Side-chain substitutions in a minibinder against mimivirus protein L479

The site on L479, an uncharacterized protein of Acanthamoeba polyphaga mimivirus, poses a problem of mixed chemistry. Its largely helical surface places aromatic and aliphatic side chains among lysines and carboxylates, so a binder must cover nonpolar patches without stranding the charges beside them.

The target sequence, possibly one domain of the protein, is: MTDFTNSEKATNYQAVGEFNRTFGHPANTVFQHKIFDENPQTVKLRLDLIKEEVGELVDAVNENNLKEILDACGDILYVVYGMGQVFGINLDHKGPLESIEKPGYPKFSRNYSVNKNVFTESYQDVKKLVDKISDTYNCLDLSVAEKNIGDVSYHLYTILTFVYELSDLVGFDLDEVFDRVHRSNMSKLCLNEQEAVETIEHYKTLPGFESVIVKYRLAVDNKRYVIYNAESGKILKSKYFKLPNFSDLLE

The starting design, a 66-residue minibinder with three helices, is: VTFREFAKMLYNMSNEDYRKFLELHRRFRKAKERGEDTFELDNESDEVLEAFFAFLAKFYGIPYKR

All structures and effects here come from computational prediction, and none has been confirmed by experiment. Each step makes substitutions in the baseline, the best design up to that point. Residues numbered 66 or below are the binder's, and those with higher numbers are the target's.

Step 1. E33H, in helix 2, is predicted to weaken binding. The glutamate hydrogen-bonds to target N148, whereas the histidine finds no lasting partner, and binder A7 also loses contact with T161. The imidazole may lack the reach or geometry to meet this loop asparagine. E33 stays.

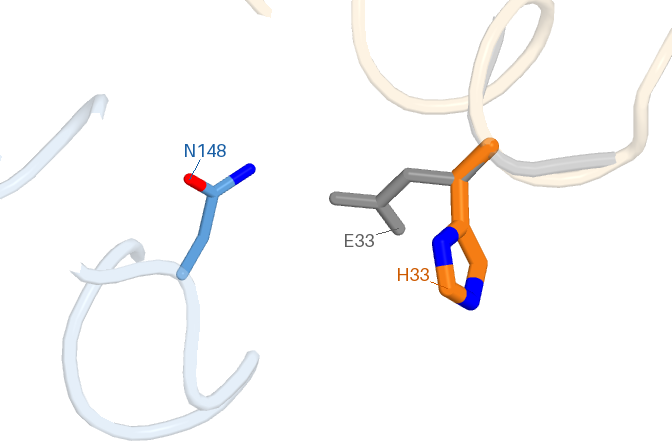
E33H beside target N148, with the old side chain in gray, the new one in orange and the target in blue, as in all close-ups. Here and below, any dashes link polar atoms that lie close in one sampled model; only those that persist from model to model count as bonds in the text.

Step 2. With M13R/E33D, predicted affinity decreases sharply. In the baseline, M13, in the loop after helix 1, bonds through its backbone to target K132, and E33 bonds to N148. The variant cannot be placed reliably on the target. An arginine near a lysine and a shortened acid are both plausible liabilities, but their effects cannot be separated. Neither is kept.

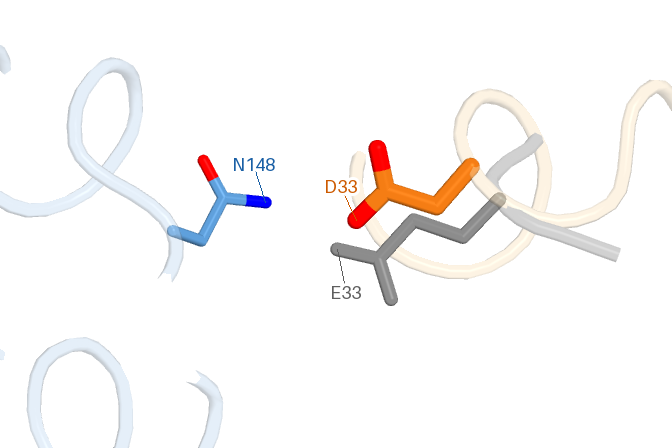
E33D near target N148, with the variant laid onto the baseline pose.

Step 3. R26H, in helix 2, is predicted to strengthen binding. The arginine lies against target L142 and forms a salt bridge with E146. The histidine touches both and hydrogen-bonds to E146, suggesting that a compact polar ring serves here without a full charge. Elsewhere, binder R4 gains salt bridges to E165 and D168, while the L10–K132 backbone bond and K30–E146 salt bridge disappear. H26 enters the baseline.

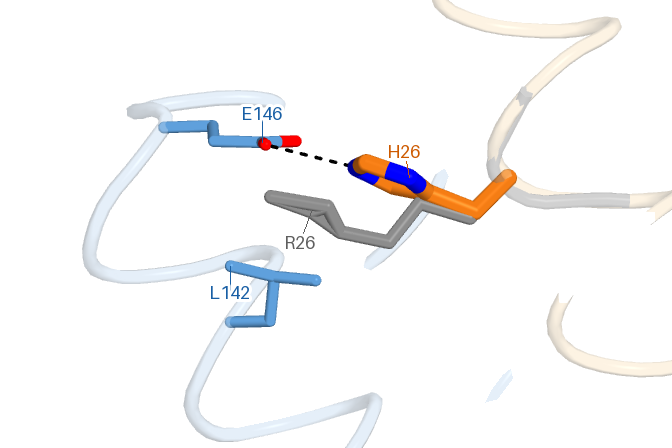
R26H with target L142 and E146.

Step 4. M13E/Y18L is predicted to weaken binding greatly. Baseline M13 makes backbone bonds to target K128 and K132. Y18, in helix 2, contacts K132, D135 and F162 and hydrogen-bonds to T136. No dependable pose emerges for the variant. Leucine offers neither the ring nor the hydroxyl, a likely cost, although the new loop charge could also contribute. The baseline is unchanged.

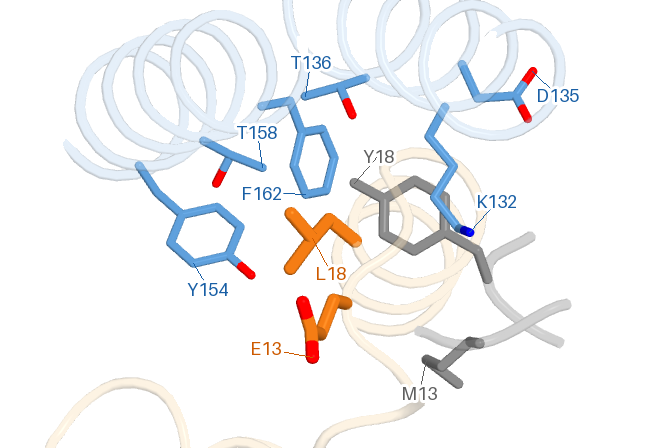
M13E/Y18L laid onto the baseline pose, with target residues including K132, D135, T136 and F162.

Step 5. Predicted affinity decreases steeply with F6Y/K58N. In helix 1, F6 only grazes target Y154, whereas Y6 hydrogen-bonds to it and touches both it and I100. In helix 3, N58 gives up the lysine's salt bridge to E98 and gains nothing in return. The L10–K132 bond returns, but H26 loses its packing against E146. These mixed changes do not explain so large a decline, and both substitutions are dropped.

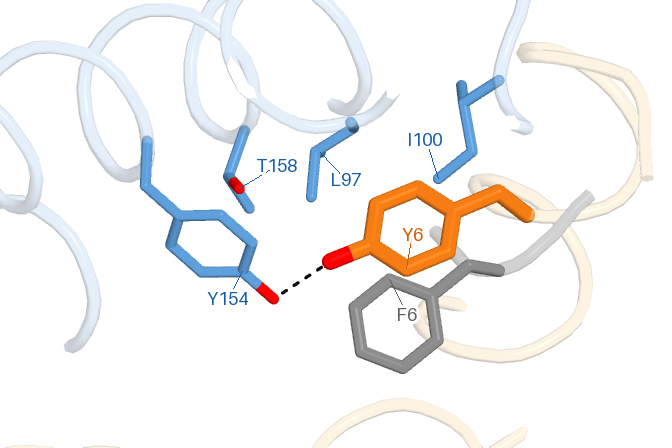
F6Y among target L97, I100, Y154 and T158.

Step 6. R19Y, in helix 2, is predicted to weaken binding severely. The arginine rests against target D135 and forms a salt bridge with it, and with tyrosine the complex has no reliable arrangement. Because this substitution is made alone, it points to a need for a long, positively charged side chain opposite the aspartate. R19 is retained.

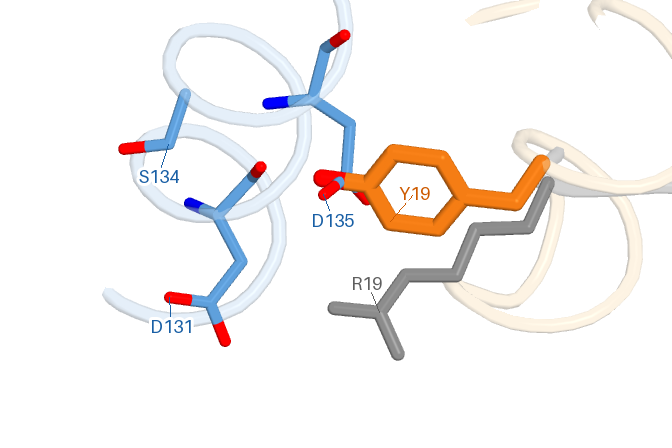
R19Y laid onto the baseline pose, near target D131, S134 and D135.

Step 7. F55Y/K58I, both in helix 3, is predicted to strengthen binding greatly. Y55 keeps the phenylalanine's contact with target Y154, while I58 trades the E98 salt bridge for nonpolar contact with I100. Binder L10 regains its backbone bond to K132, and N15 now touches that lysine. The salt bridge is evidently dispensable in this pair, and isoleucine may offer packing that asparagine did not, but neither substitution can take sole credit. Both are carried forward.

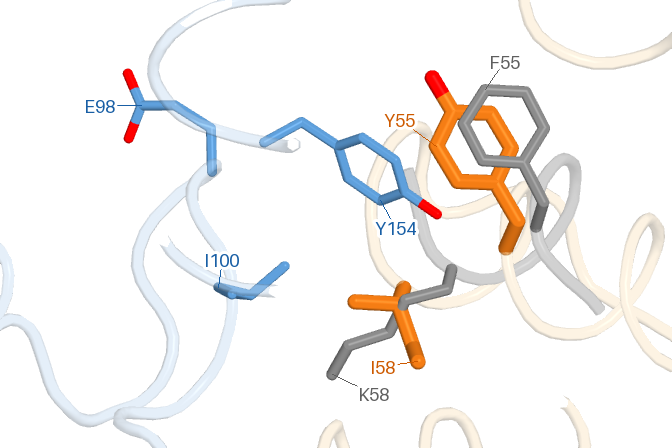
F55Y/K58I with target E98, I100 and Y154.

Step 8. L10I, in helix 1, brings a large decrease in predicted affinity. Both isomers touch target F162, but the isoleucine lacks the backbone bond to K132, and the binder's F3–Y157 and N15–K132 contacts are lost too. Branching next to the backbone may disturb how the end of this helix sits on the target. Leucine stays.

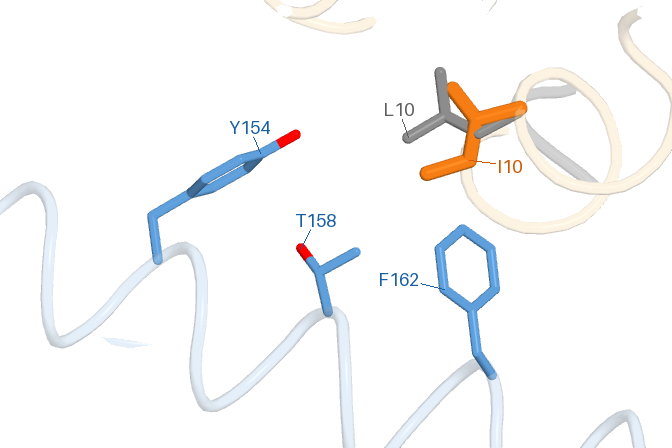
L10I with target Y154, T158 and F162.

Step 9. R19M/Y55I is predicted to weaken binding drastically. It removes the helix 2 charge paired with target D135 and the helix 3 ring lying against Y154, and the resulting pose is uncertain. Methionine is long and flexible but neutral, so the result agrees with step 6, although Y55I may share responsibility. Neither is adopted.

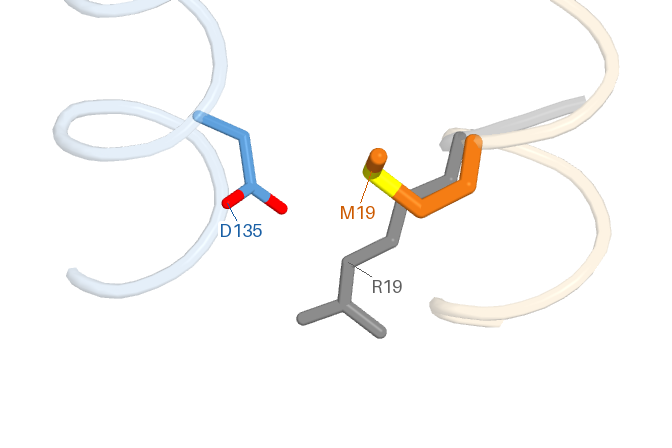
R19M opposite target D135.

Step 10. For R29L/K30Y, in helix 2, predicted affinity decreases strongly. Baseline R29 contacts target D151 and forms a salt bridge with it, while K30 only brushes E146. The variant settles into no trustworthy pose. Two bulky, largely nonpolar groups may suit this acidic edge poorly, though their separate effects are unknown. The baseline stands.

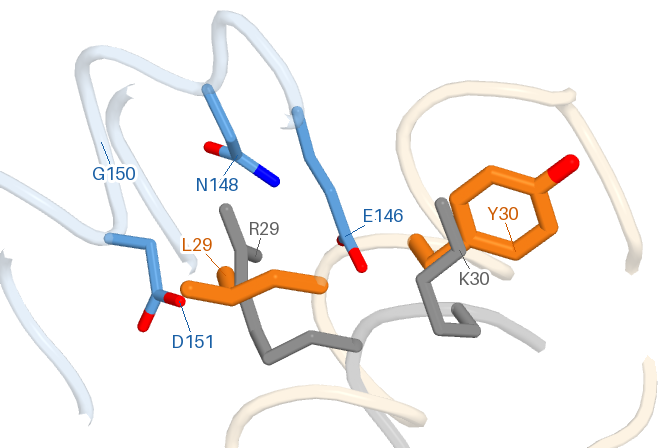
R29L/K30Y near target E146, N148, G150 and D151.

Step 11. F6H/R29S is predicted to strengthen binding. In helix 1, H6 preserves contact with target Y154 and adds a hydrogen bond to it. In helix 2, S29 replaces the D151 salt bridge with hydrogen bonds to N148 and D151. Binder F3 and F21 gain contact with Y154, while the F3–T161 and Y18–D135 contacts lapse. Position 29 may need polarity more than charge. Y6 also bonded to Y154 in step 5, so that bond alone does not ensure a gain. The pair joins the baseline, with the credit undivided.

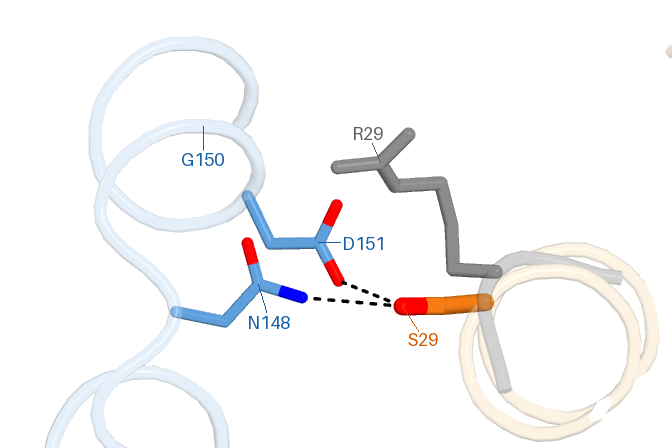
R29S with target N148, G150 and D151.

Step 12. F3L/A7D, in helix 1, leaves predicted affinity about the same. L3 keeps contact with target Y157 but not Y154. D7 retains the alanine's contact with T161 and also touches and hydrogen-bonds to Y157. The binder's R4–E101 salt bridge and S29–N148 bond are lost, so gains and losses may cancel. F3 and A7 remain.

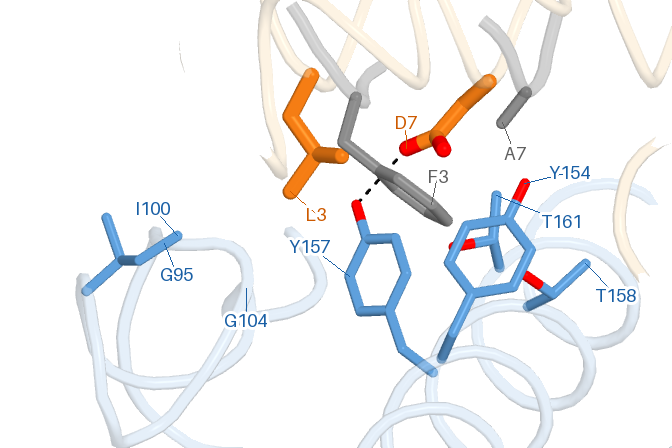
F3L/A7D with target residues including Y154, Y157, T158 and T161.

Step 13. H25Q, in helix 2, is predicted to weaken binding greatly. The histidine lies against target D151 and Y154, but the glutamine holds no persistent contact and the binder shifts. The R4–E101 and K30–E146 salt bridges and the bond from N15 to the K128 backbone all disappear. The flat ring probably helps seat the binder in a way that a flexible amide cannot. H25 is kept.

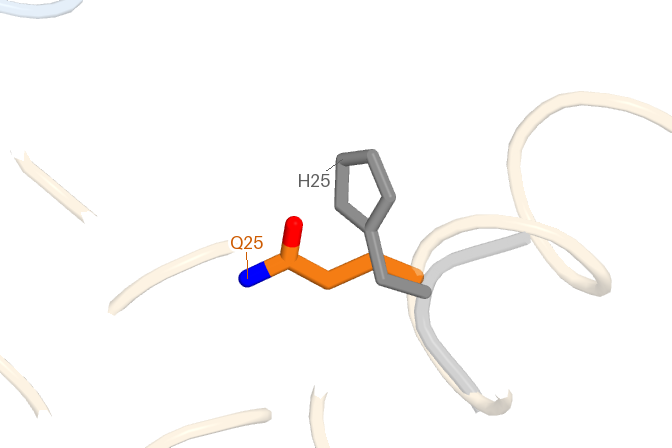
H25Q, with the baseline binder laid onto the new pose and no target residue near enough to be drawn.

Step 14. With N15V, early in helix 2, predicted affinity is essentially unchanged. The asparagine touches target K128 and K132 and hydrogen-bonds to the K128 backbone. Valine loses the bond but touches both lysines as well as D131, which perhaps compensates. The baseline keeps N15.

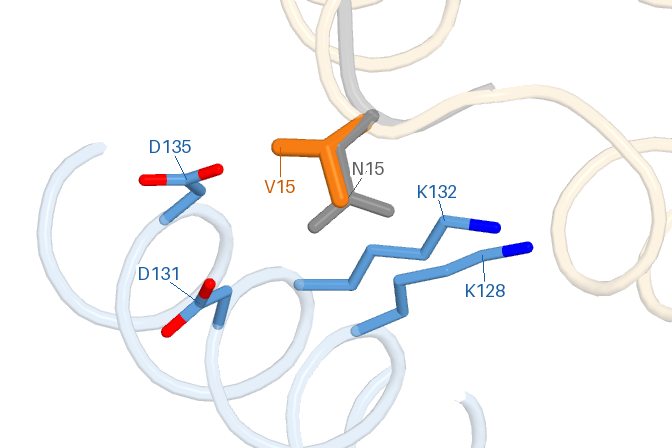
N15V with target K128, D131, K132 and D135.

Step 15. Y11L, in helix 1, has no appreciable effect on predicted affinity. Like tyrosine, leucine contacts target L129 and E165 and bonds through its backbone to K132, and it also reaches F162. Binder R4 switches its salt bridge from E101 to E165, and the F3–T161 and Y18–D135 contacts return. Nonpolar bulk seems sufficient here, but without a gain Y11 stays.

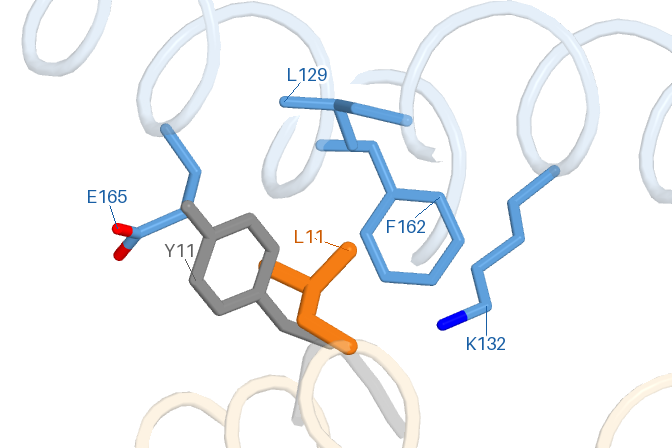
Y11L with target L129, K132, F162 and E165.

Step 16. Y11L/M13L likewise leaves predicted affinity near the baseline. L11 makes the same contacts as in step 15, and L13 preserves the loop's backbone bond to target K132. Binder F3, R4 and A7 gain contacts with T161, E165 and F162, respectively, while L10 and N15 lose their links to K132 and N15 its bond to K128. The loop thus tolerates another nonpolar residue. The pair is not adopted.

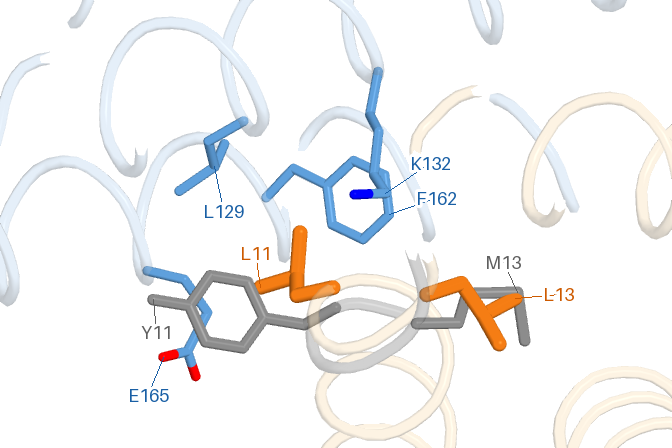
Y11L/M13L with target L129, K132, F162 and E165.

The best design is that of step 11, carrying F6H/R26H/R29S/F55Y/K58I. Its interface is modelled with confidence, and its predicted affinity is far above that of the start. Its sequence is: VTFREHAKMLYNMSNEDYRKFLELHHRFSKAKERGEDTFELDNESDEVLEAFFAYLAIFYGIPYKR

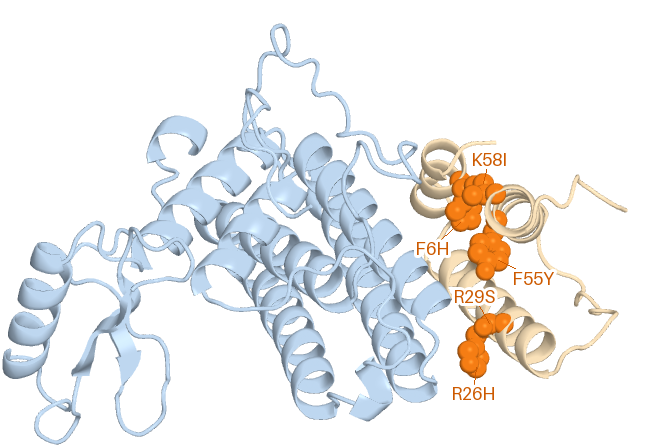
The final complex, with the target in pale blue, the binder in pale orange and the side chains that differ from the start as orange spheres.

The predictions favor a binder that surrounds target Y154 with rings, here F3, H6, F21, H25, Y55 and F59, of which H25 has the most direct support. They also favor arginine at 19 opposite D135, leucine at 10 against F162, and backbone bonds from positions 10, 11 and 13 to K132. Tyrosine at 18 supplies both packing and a bond to T136, though it was changed only in a pair. Along the edge formed by target E146, N148 and D151, hydrogen-bonding side chains are preferred: histidine at 26, serine at 29 (tested with H6) and glutamate over histidine at 33. Y55 and I58 are favored together, although I58 has no steady target contact in the final model. Positions 11, 13 and 15 accept the aliphatic replacements tried, and 3 and 7 tolerate a joint change.

The predictions argue against removing the charge at 19, branching next to the backbone at 10 and replacing the ring at 25 with an amide. On the weaker evidence of paired substitutions, they also disfavor a charge at 13, bulky, largely nonpolar groups at 29 and 30, and the combination F6Y/K58N.